The site considered here, on an S24 family peptidase from Glutamicibacter sp., sets a mixed chemical problem. Two strand segments, L28 to S31 and T33 to V35, offer small polar side chains beside greasy ones, with P32 in the turn between them. A further strand, F55 to W58, alternates bulky hydrophobic residues with the cationic R56. Around these lies a loop running from R5 to D11, which carries two arginines, an aspartate and a proline, and E51 sits in another loop nearby. A binder must therefore cover hydrophobic surface while satisfying charges and exposed backbone groups. The binder is a nanobody, which meets the site with its three complementarity-determining loops, CDR1, CDR2 and CDR3. Every structure and every effect described below is computed; none has been measured in a binding experiment. Numbering runs sequentially along each chain as shown.

Target sequence: LIVDRSIQPRDGHVVIAVIDGEMTVKRLSTSPTGVVLKAENPDYPDLHVAELSDFRVWGVATTCLHHLN

Starting nanobody sequence: QVQLVESGGGLVQPGGSLRLSCAASGSISSLNIRGWYRQAPGKQRELVAHINSNGETDYADSVKGRFTISRDNAKNTVYLQMNSLKPEDTAVYYCNERGLRYDSSSDTWVWGPPSWGQGTQVTVSS

Folding the sequences together gives this model.
């Protein structure tokens, strides 16, 4: 991933999320009651930000590098 | 820091209408959720309505069909149109805001606790 830390995170962005001190890649999505973090793999569960004790965004992903290994 | 200022409260007869406003100023947030809550004497503060940055809404069952939340992004203001008011709607109404804000100390965008206004009194009395 190529990340731009100058971009304000918005709905639909793929971001480097920091959750309980650990970095992970998530897509930001809004709901009427909060923010939902989605994995790009649909087999992984959505995370509801209201249920998280520590959530922040480090940067917005602008380019995906796919490695064939 | 965001500052929230409510206005539009007052005294109204049952069946009447009021429109509350909540103007926001201060630091930029994204993915913000704007809401109205109310607290009657001796009761816990309860949700009335939310509106997200996309304009999607959610309402407490007790106000569905009677209250409408909306937002004007140009004025950074949310509204609560309250119709068919009942004595049980009497409360102090608070608006709030929660979103991602850049935090220079951590150099990240932080999902912090909600910010609250000071409240506006709504009294529905015959």
């Amino acid at each position: 991933l190529i990340v731009d830390r100058s971009i304000q995170p918005r709905d639909g962005h793929v971001v480097i999320a920091v959750i309980d001190g650990e970095m992970t890649v998530k897509r930001l999505s809004t709901s009427p009651t909060g923010v939902v973090l989605k994995a790009e793999n649909p087999d992984y569960p959505d995370l509801h930000v209201a249920e998280l004790s520590d959530f922040r965004v480090w940067g917005v992903a602008t380019t995906c590098l796919h490695h064939l290994n | 820091q965001v500052q929230l200022v409510e206005s539009g409260g007052g005294l109204v007869q049952p069946g009447g209408s009021l429109r509350l406003s909540c103007a926001a100023s201060g630091s930029i947030s994204s993915l913000n959720i704007r809401g109205w809550y109310r607290q009657a004497p001796g009761k816990q503060r309860e949700l009335v309505a939310h509106i997200n940055s996309n304009g999607e809404t959610d309402y407490a069952d007790s106000v569905k069909g009677r209250f409408t939340i909306s937002r004007d992004n140009a004025k950074n203001t949310v509204y609560l149109q309250m119709n068919s008011l009942k004595p049980e709607d009497t409360a102090v109404y608070y608006c709030n805001e929660r979103g991602l804000r850049y935090d220079s100390s951590s150099d990240t965008w932080v999902w912090g606790p909600p910010s609250w206004g000071q409240g506006t009194q709504v009294t529905v009395s015959s």

In the starting model, CDR3 supplies much of the hydrophobic contact through L100, W109 and W111, while D107 pairs with the target's R5. CDR1 and CDR2 cover the loop and the T30 to G34 region, largely through S30, L31, N52 and N54. This sequence is the first parent.

The first candidate combines L31P in CDR1, N54R and E56Y in CDR2, and V110W in CDR3. In the parent sequence, L31 rests on the target's R10, D11, L28 and T30; N54 hydrogen-bonds to D11 and T30; E56 only grazes the strand; and V110 lies against R56. With the four mutations in place, the target is predicted to be engaged far worse than by the parent sequence, which is retained. None of the new side chains is placed with confidence, so their contacts cannot be read. One plausible contributor is the proline, whose rigid ring may disturb the shape of CDR1.

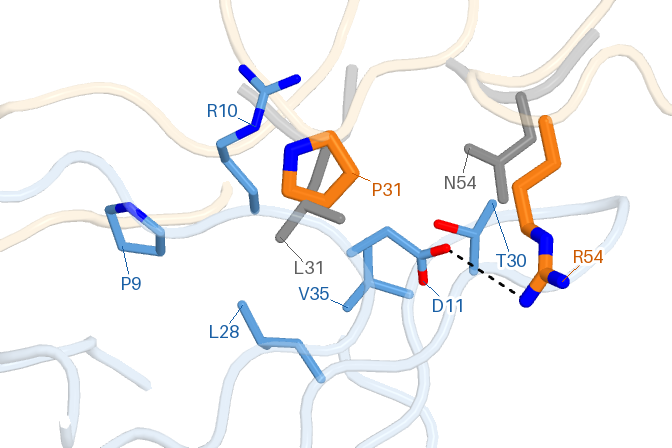
L31P and N54R near the target's P9, R10, D11, L28, T30 and V35, with the old side chains in gray, the new ones in orange and the target residues in blue. These views use one predicted model apiece and draw its polar contacts as dashes; a bond that most other predictions lack is treated as absent in the text.

The next candidate changes CDR3 alone, through L100Y and S106Q. L100 sits on the target's P9 and V57, a small hydrophobic patch, and S106 makes slight contact with R56. In comparison to the parent sequence, the binder carrying both mutations shows a large predicted loss of affinity, and the parent stands. Neither new residue has a reliable position in the model. Tyrosine is larger than leucine and brings a polar hydroxyl, so it may fit the patch poorly, although the pair does not isolate its effect.

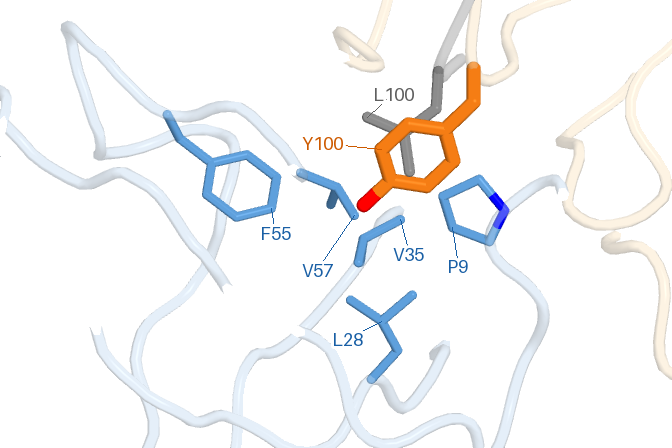
L100Y beside the target's P9, L28, V35, F55 and V57.

S29N in CDR1 is then paired with N52E in CDR2. S29 merely brushes Q8, whereas N52 hydrogen-bonds to T30 and to the backbone of S31, and also contacts P32. Swapped into the parent sequence, the two mutations are predicted to impair binding severely, and they are not carried forward. N29 behaves much as S29 did. E52 gives up the contacts with T30, S31 and P32 for a single hydrogen bond to the backbone of G34, and elsewhere N54 loses its bond to D11 and W111 its backbone pairing with F55. The likely reason is the loss of this polar network, which one new hydrogen bond does not replace.

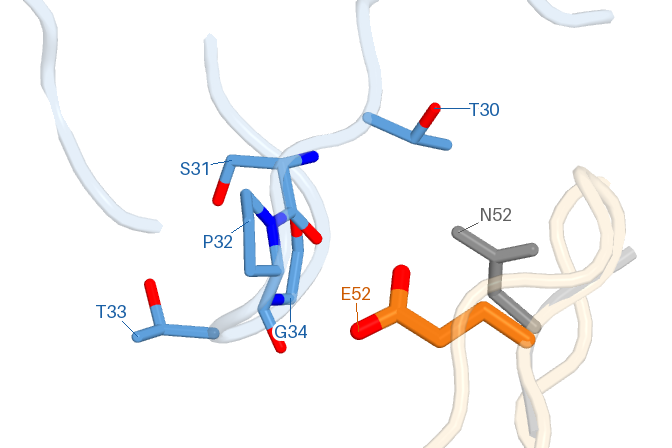
N52E against the target's T30, S31, P32, T33 and G34.

Another CDR3 pair is S106G with W109L. S106 has only marginal contact with R56, but W109 covers Q8, P9 and V57 and pairs backbone to backbone with V57. The variant is, by prediction, a much impaired binder, and the parent sequence is unchanged. The model gives no dependable placement for either new residue. Leucine is smaller than tryptophan and lacks its aromatic surface, so reduced coverage of the loop and strand is a reasonable inference.

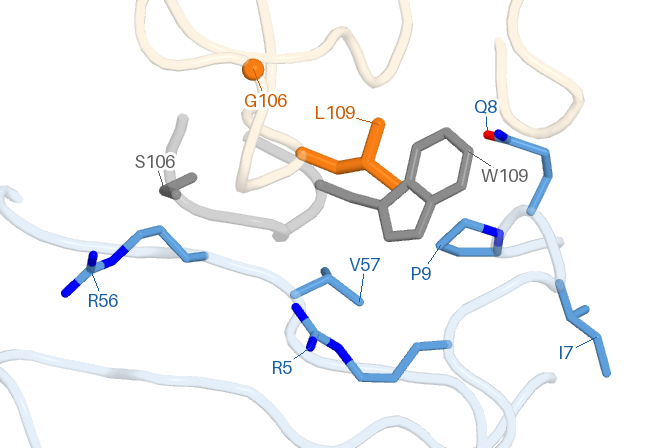
W109L and S106G near the target's R5, I7, Q8, P9, R56 and V57.

The following candidate joins H50K in CDR2 to D107G in CDR3. H50 lightly touches P32 and T33; D107 forms a salt bridge with the target's R5 and also a hydrogen bond to it through its own backbone. With H50K and D107G in place, the target is predicted to be engaged better than by the parent sequence, and this pair defines the new parent. K50 now lies against P32, and G107 keeps the backbone hydrogen bond to R5 while the salt bridge disappears. Losing a charge pair would not ordinarily be expected to help, and the contacts do not explain the gain or divide it between the two mutations.

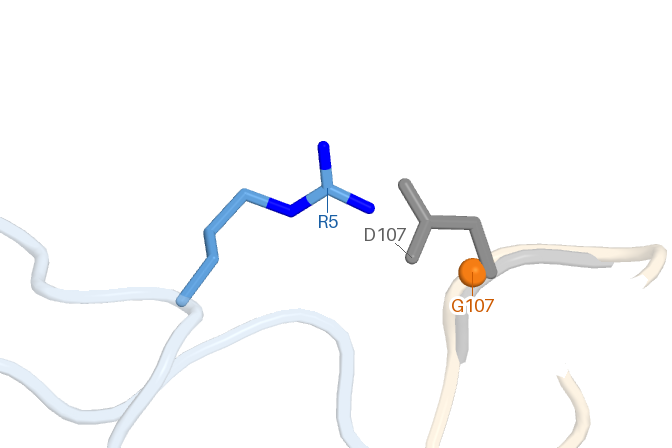
D107G facing the target's R5.

On this new parent, E56Y and T57I in CDR2 are combined with S106D and W109Y in CDR3. E56 contacts P32, T57 just reaches the same proline, S106 now hydrogen-bonds to R56, and W109 covers I7, Q8, P9 and V57. In comparison to the parent sequence, the binder with all four mutations shows a large predicted loss of affinity and is set aside. Several contacts nevertheless look favorable: Y56 spreads over T30, S31 and P32, and D106 forms a salt bridge with R56 and a backbone hydrogen bond to R5. Y109, however, retains its backbone pairing with V57 but loses side-chain packing on I7 and V57. Its smaller ring may contribute to the loss, though I57, which has no steady contact, cannot be excluded.

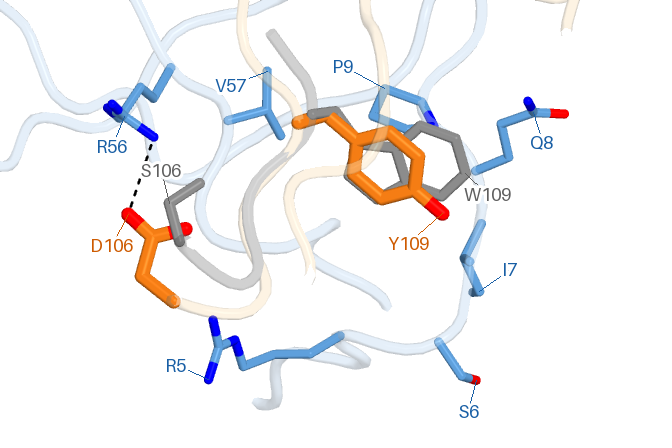
W109Y and S106D among the target's R5, S6, I7, Q8, P9, R56 and V57.

S30A and N52V next alter CDR1 and CDR2. S30 hydrogen-bonds to the backbone of P9 and touches R10, while N52 hydrogen-bonds to both the side chain and the backbone of T30 and rests on S31. Swapped into the parent sequence, these mutations are predicted to impair binding, and the parent is kept. A30 compensates in part, with a backbone hydrogen bond to Q8. V52 still covers T30, S31 and P32 but cannot hydrogen-bond through its side chain, which probably matters beside such polar neighbors.

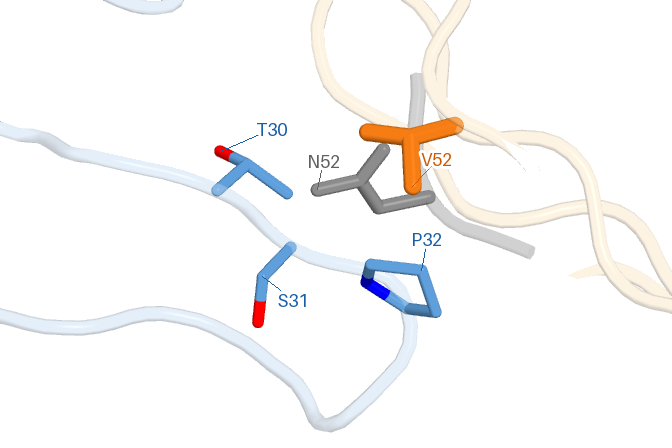
N52V at the target's T30, S31 and P32.

E56N in CDR2 is tested together with W111L in CDR3. E56 contacts P32, and W111 fills the space over V35 and F55 while pairing through its backbone with F55. The double variant is predicted to be a much impaired binder, so neither mutation is adopted. N56 makes only slight contact with P32, and L111 shifts to V49 and A50, losing both V35 and F55 along with the backbone pairing. Leucine's smaller, non-aromatic side chain probably cannot span the surface that tryptophan covers.

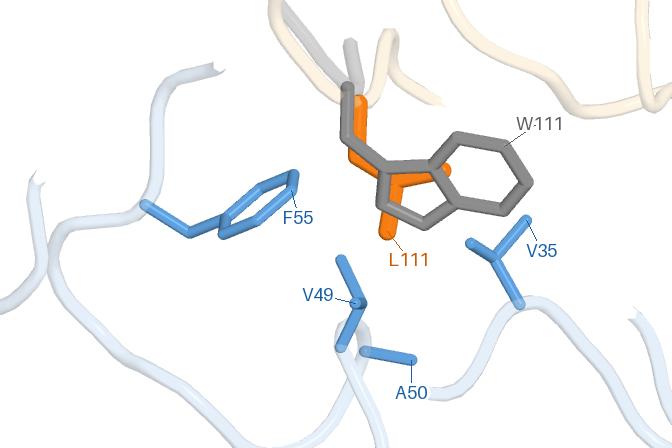
W111L beside the target's V35, V49, A50 and F55.

N54Y and W109V form the next pair. N54 hydrogen-bonds to D11, and W109 packs over I7, Q8, P9 and V57 in addition to its backbone pairing with V57. With both mutations in place, the target is predicted to be engaged far worse than by the parent sequence, which again stands. Neither new side chain settles into a trustworthy position. The likely difficulty at position 109 is size, since valine offers much less surface than tryptophan, but the part played by N54Y remains open.

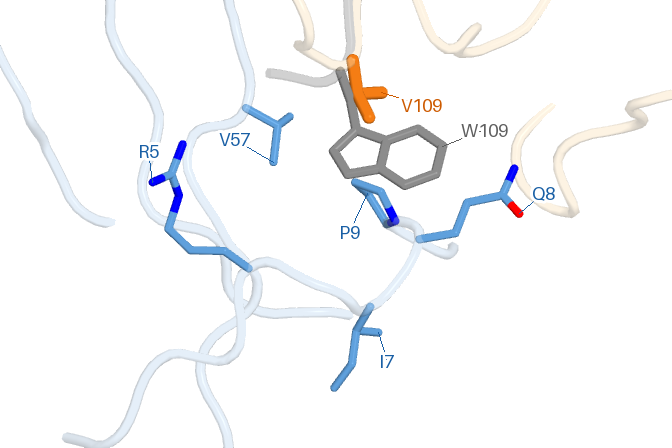
W109V near the target's R5, I7, Q8, P9 and V57.

Position 52 is revisited with N52M, now accompanied by R98H at the start of CDR3. N52 makes its two hydrogen bonds to T30, and R98 reaches the backbone of E51 with another. In comparison to the parent sequence, the binder carrying N52M and R98H shows a large predicted loss of affinity, and the parent is retained. M52 contacts S31 and P32 but no longer bonds to T30, while H98 has no lasting contact with the target. Lost hydrogen bonds at both positions offer the simplest explanation.

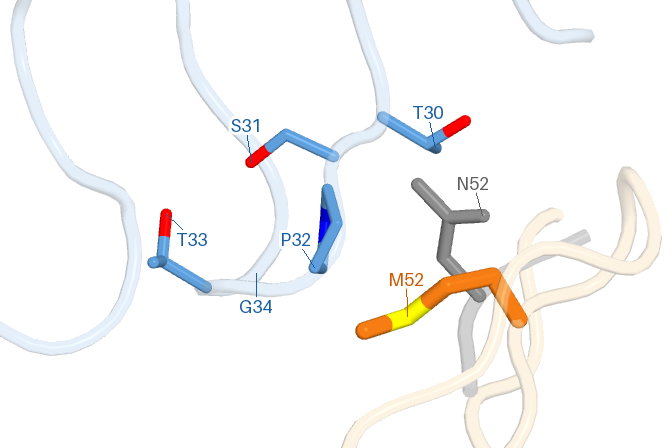
N52M facing the target's T30, S31, P32, T33 and G34.

N54L and R98Q together address two of the same polar contacts, N54 with D11 and R98 with the backbone of E51. Swapped into the parent sequence, they are predicted to impair binding, and they are not kept. L54 rests on T30 instead of bonding to D11, and Q98 finds no stable partner. Leucine cannot hydrogen-bond through its side chain, so a polar interaction is exchanged for a hydrophobic one next to a charged aspartate.

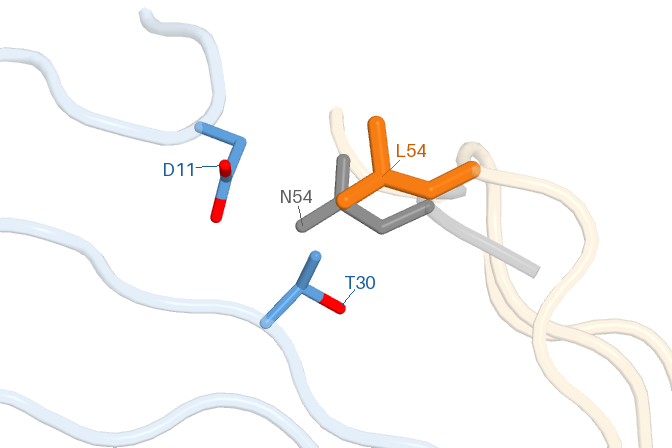
N54L beside the target's D11 and T30.

A broader candidate carries E56K, R98V, L100F and T108A. E56 lies on P32; R98 bonds to the backbone of E51; L100 covers P9, F55 and V57; and T108 hydrogen-bonds to R56 while touching W58. The prediction is of a much impaired binder, and the parent sequence does not change. K56 keeps the contact with P32, and F100 even adds L28 to its hydrophobic partners. V98, by contrast, loses its contact with E51, and A108 loses both the hydrogen bond and W58. The missing polar contacts are a plausible cause, though the four effects cannot be separated.

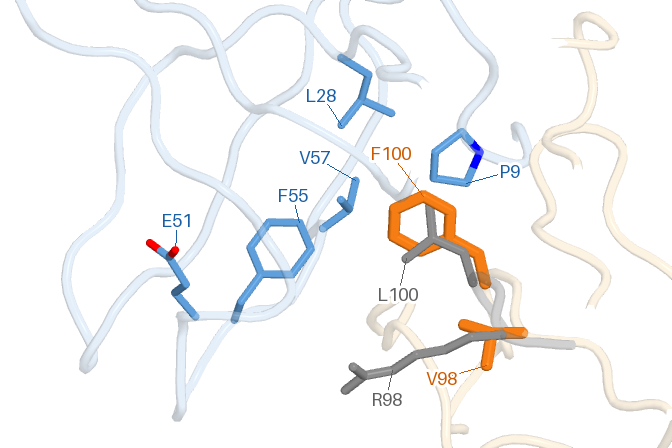
L100F and R98V near the target's P9, L28, E51, F55 and V57.

L100N and V110T then replace two hydrophobic CDR3 residues with polar ones. L100 covers P9, F55 and V57, and V110 lies against the side chain of R56. With the pair in place, the target is predicted to be engaged far worse than by the parent sequence, which remains in use. The model leaves both replacements without a firm placement. A polar amide is poorly suited to the hydrophobic patch under position 100, which may account for part of the loss.

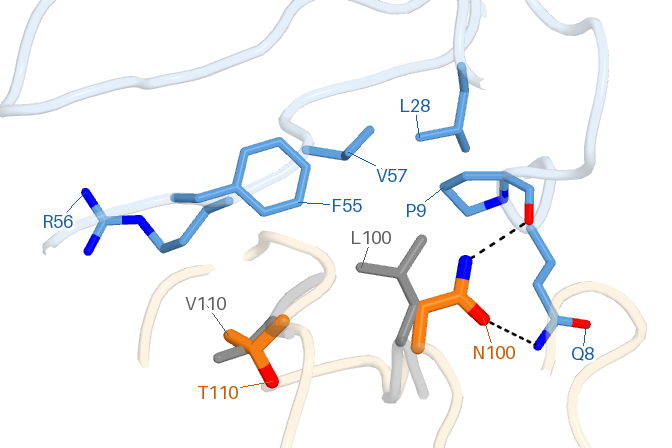
L100N and V110T among the target's Q8, P9, L28, F55, R56 and V57.

L100G and T108A trim the same loop. L100 has the hydrophobic contacts just described, and T108 hydrogen-bonds to R56 and rests on W58. In comparison to the parent sequence, the binder with both truncations shows a large predicted loss of affinity and is discarded. Neither residue is confidently positioned. Glycine has no side chain with which to cover P9, F55 and V57, and that is probably important here.

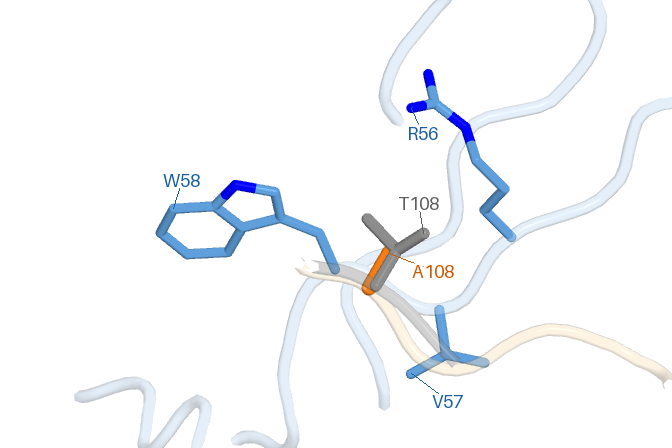
T108A beside the target's R56, V57 and W58.

The next candidate carries L31F in CDR1, K50T and D58M in CDR2, and D103N in CDR3. L31 rests on D11, L28 and T30, K50 and D58 both contact P32, and D103 scarcely meets R56. Swapped into the parent sequence, the four mutations are predicted to improve binding, and together they establish a new parent. F31 keeps the earlier contacts and adds S29; T50 hydrogen-bonds to the backbone of P32; M58 reaches T33 as well as P32; and N103 has no settled contact. The larger aromatic ring at position 31 may help by covering more surface, but the improvement belongs to the set.

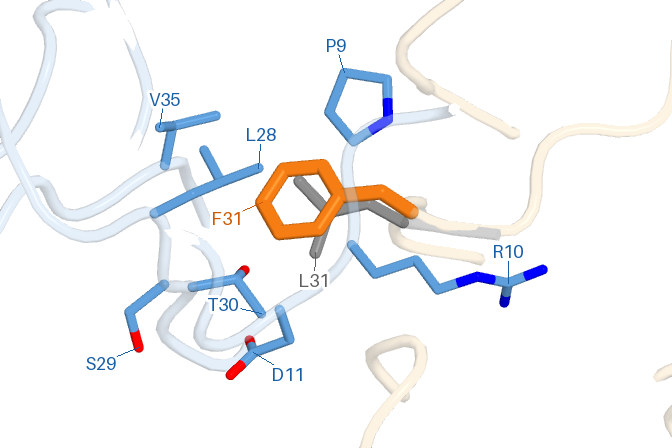
L31F against the target's P9, R10, D11, L28, S29, T30 and V35.

S30E and T57S are introduced into this parent. S30 now hydrogen-bonds to Q8, and T57 skims P32. The resulting variant is predicted to be an equivalent binder, and the parent sequence is left as it was. E30 gains a salt bridge with R10 and packs on Q8, but gives up the hydrogen bond, while S57 touches P32 as lightly as threonine did. The new charge pair may simply offset what is lost.

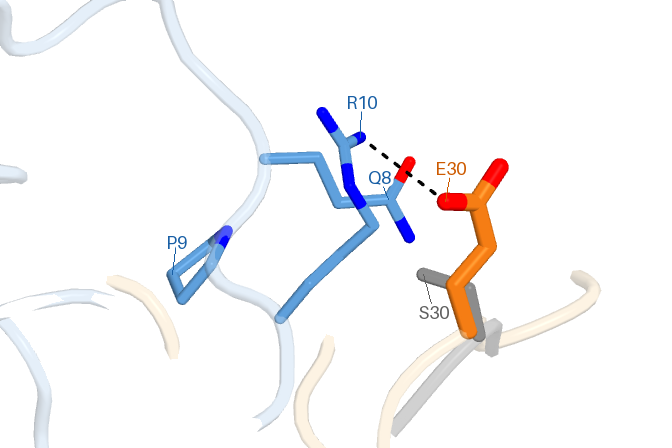
S30E near the target's Q8, P9 and R10.

Finally, F31L and T50H restore the starting residues at two positions while leaving M58 and N103 in place. F31 covers D11, L28, S29 and T30, and T50 bonds to the backbone of P32. With F31L and T50H present, the target is predicted to be engaged worse than by the parent sequence. L31 reaches R10 and V35 but loses S29, and H50 only brushes P32 and T33, without the hydrogen bond. The loss of that bond and of the aromatic ring is consistent with the result, which ties at least part of the preceding gain to this pair.

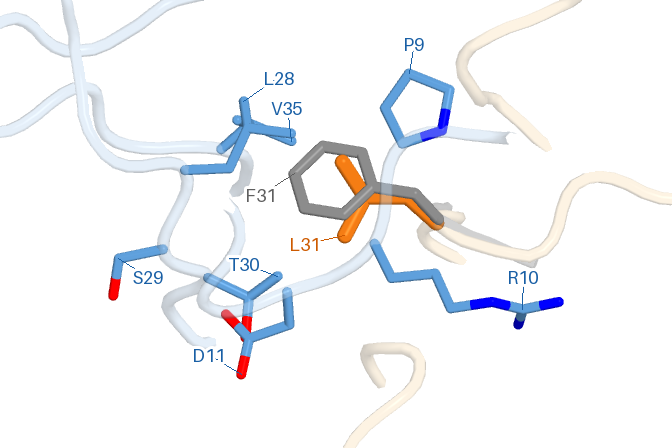
F31L beside the target's P9, R10, D11, L28, S29, T30 and V35.

The best predicted design is therefore the parent sequence that carries L31F, H50T, D58M, D103N and D107G relative to the start. It is predicted to bind better than the starting nanobody, with moderate confidence in its interface.

Final nanobody sequence: QVQLVESGGGLVQPGGSLRLSCAASGSISSFNIRGWYRQAPGKQRELVATINSNGETMYADSVKGRFTISRDNAKNTVYLQMNSLKPEDTAVYYCNERGLRYNSSSGTWVWGPPSWGQGTQVTVSS

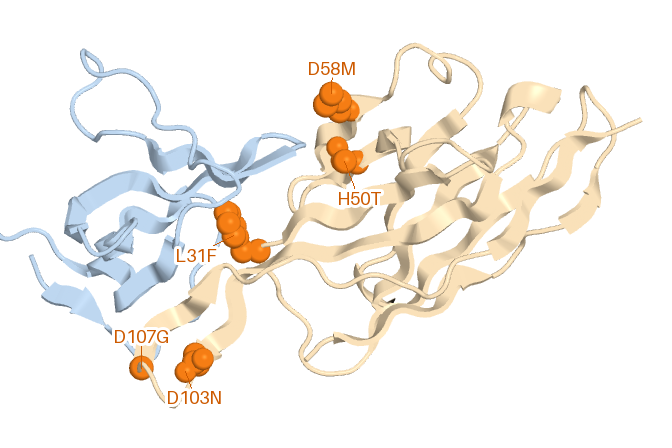
The whole final complex, with the target in pale blue, the binder in pale orange and the side chains that differ from the start as orange spheres.

Taken together, the predictions favor a binder that anchors itself through hydrophobic CDR3 residues and frames them with modest polar contacts. Tryptophan is favored at positions 109 and 111, over Q8, P9 and V57 and over V35 and F55 respectively; every smaller replacement tried there belongs to a much weaker candidate. Position 100 favors leucine, since larger aromatic, polar and absent side chains all accompany large losses, though never alone. In CDR2, N52 and N54 appear to need their hydrogen-bonding amides near T30, S31 and D11, and R98 its bond to the backbone of E51. T108, with its contacts to R56 and W58, is also best left intact.

At position 31 the predictions favor phenylalanine over leucine and disfavor proline, while threonine at position 50 is supported by its bond to P32; these two are tested only in company. Position 30 seems tolerant of glutamate, and the salt bridge from D107 to R5 appears dispensable when G107 keeps the backbone bond. What the predictions advise against is shrinking the tryptophans, placing polar groups over the P9, F55 and V57 patch, or trading the CDR2 amides for hydrophobic side chains. A new contact, even a salt bridge, is not by itself a sign of a better binder.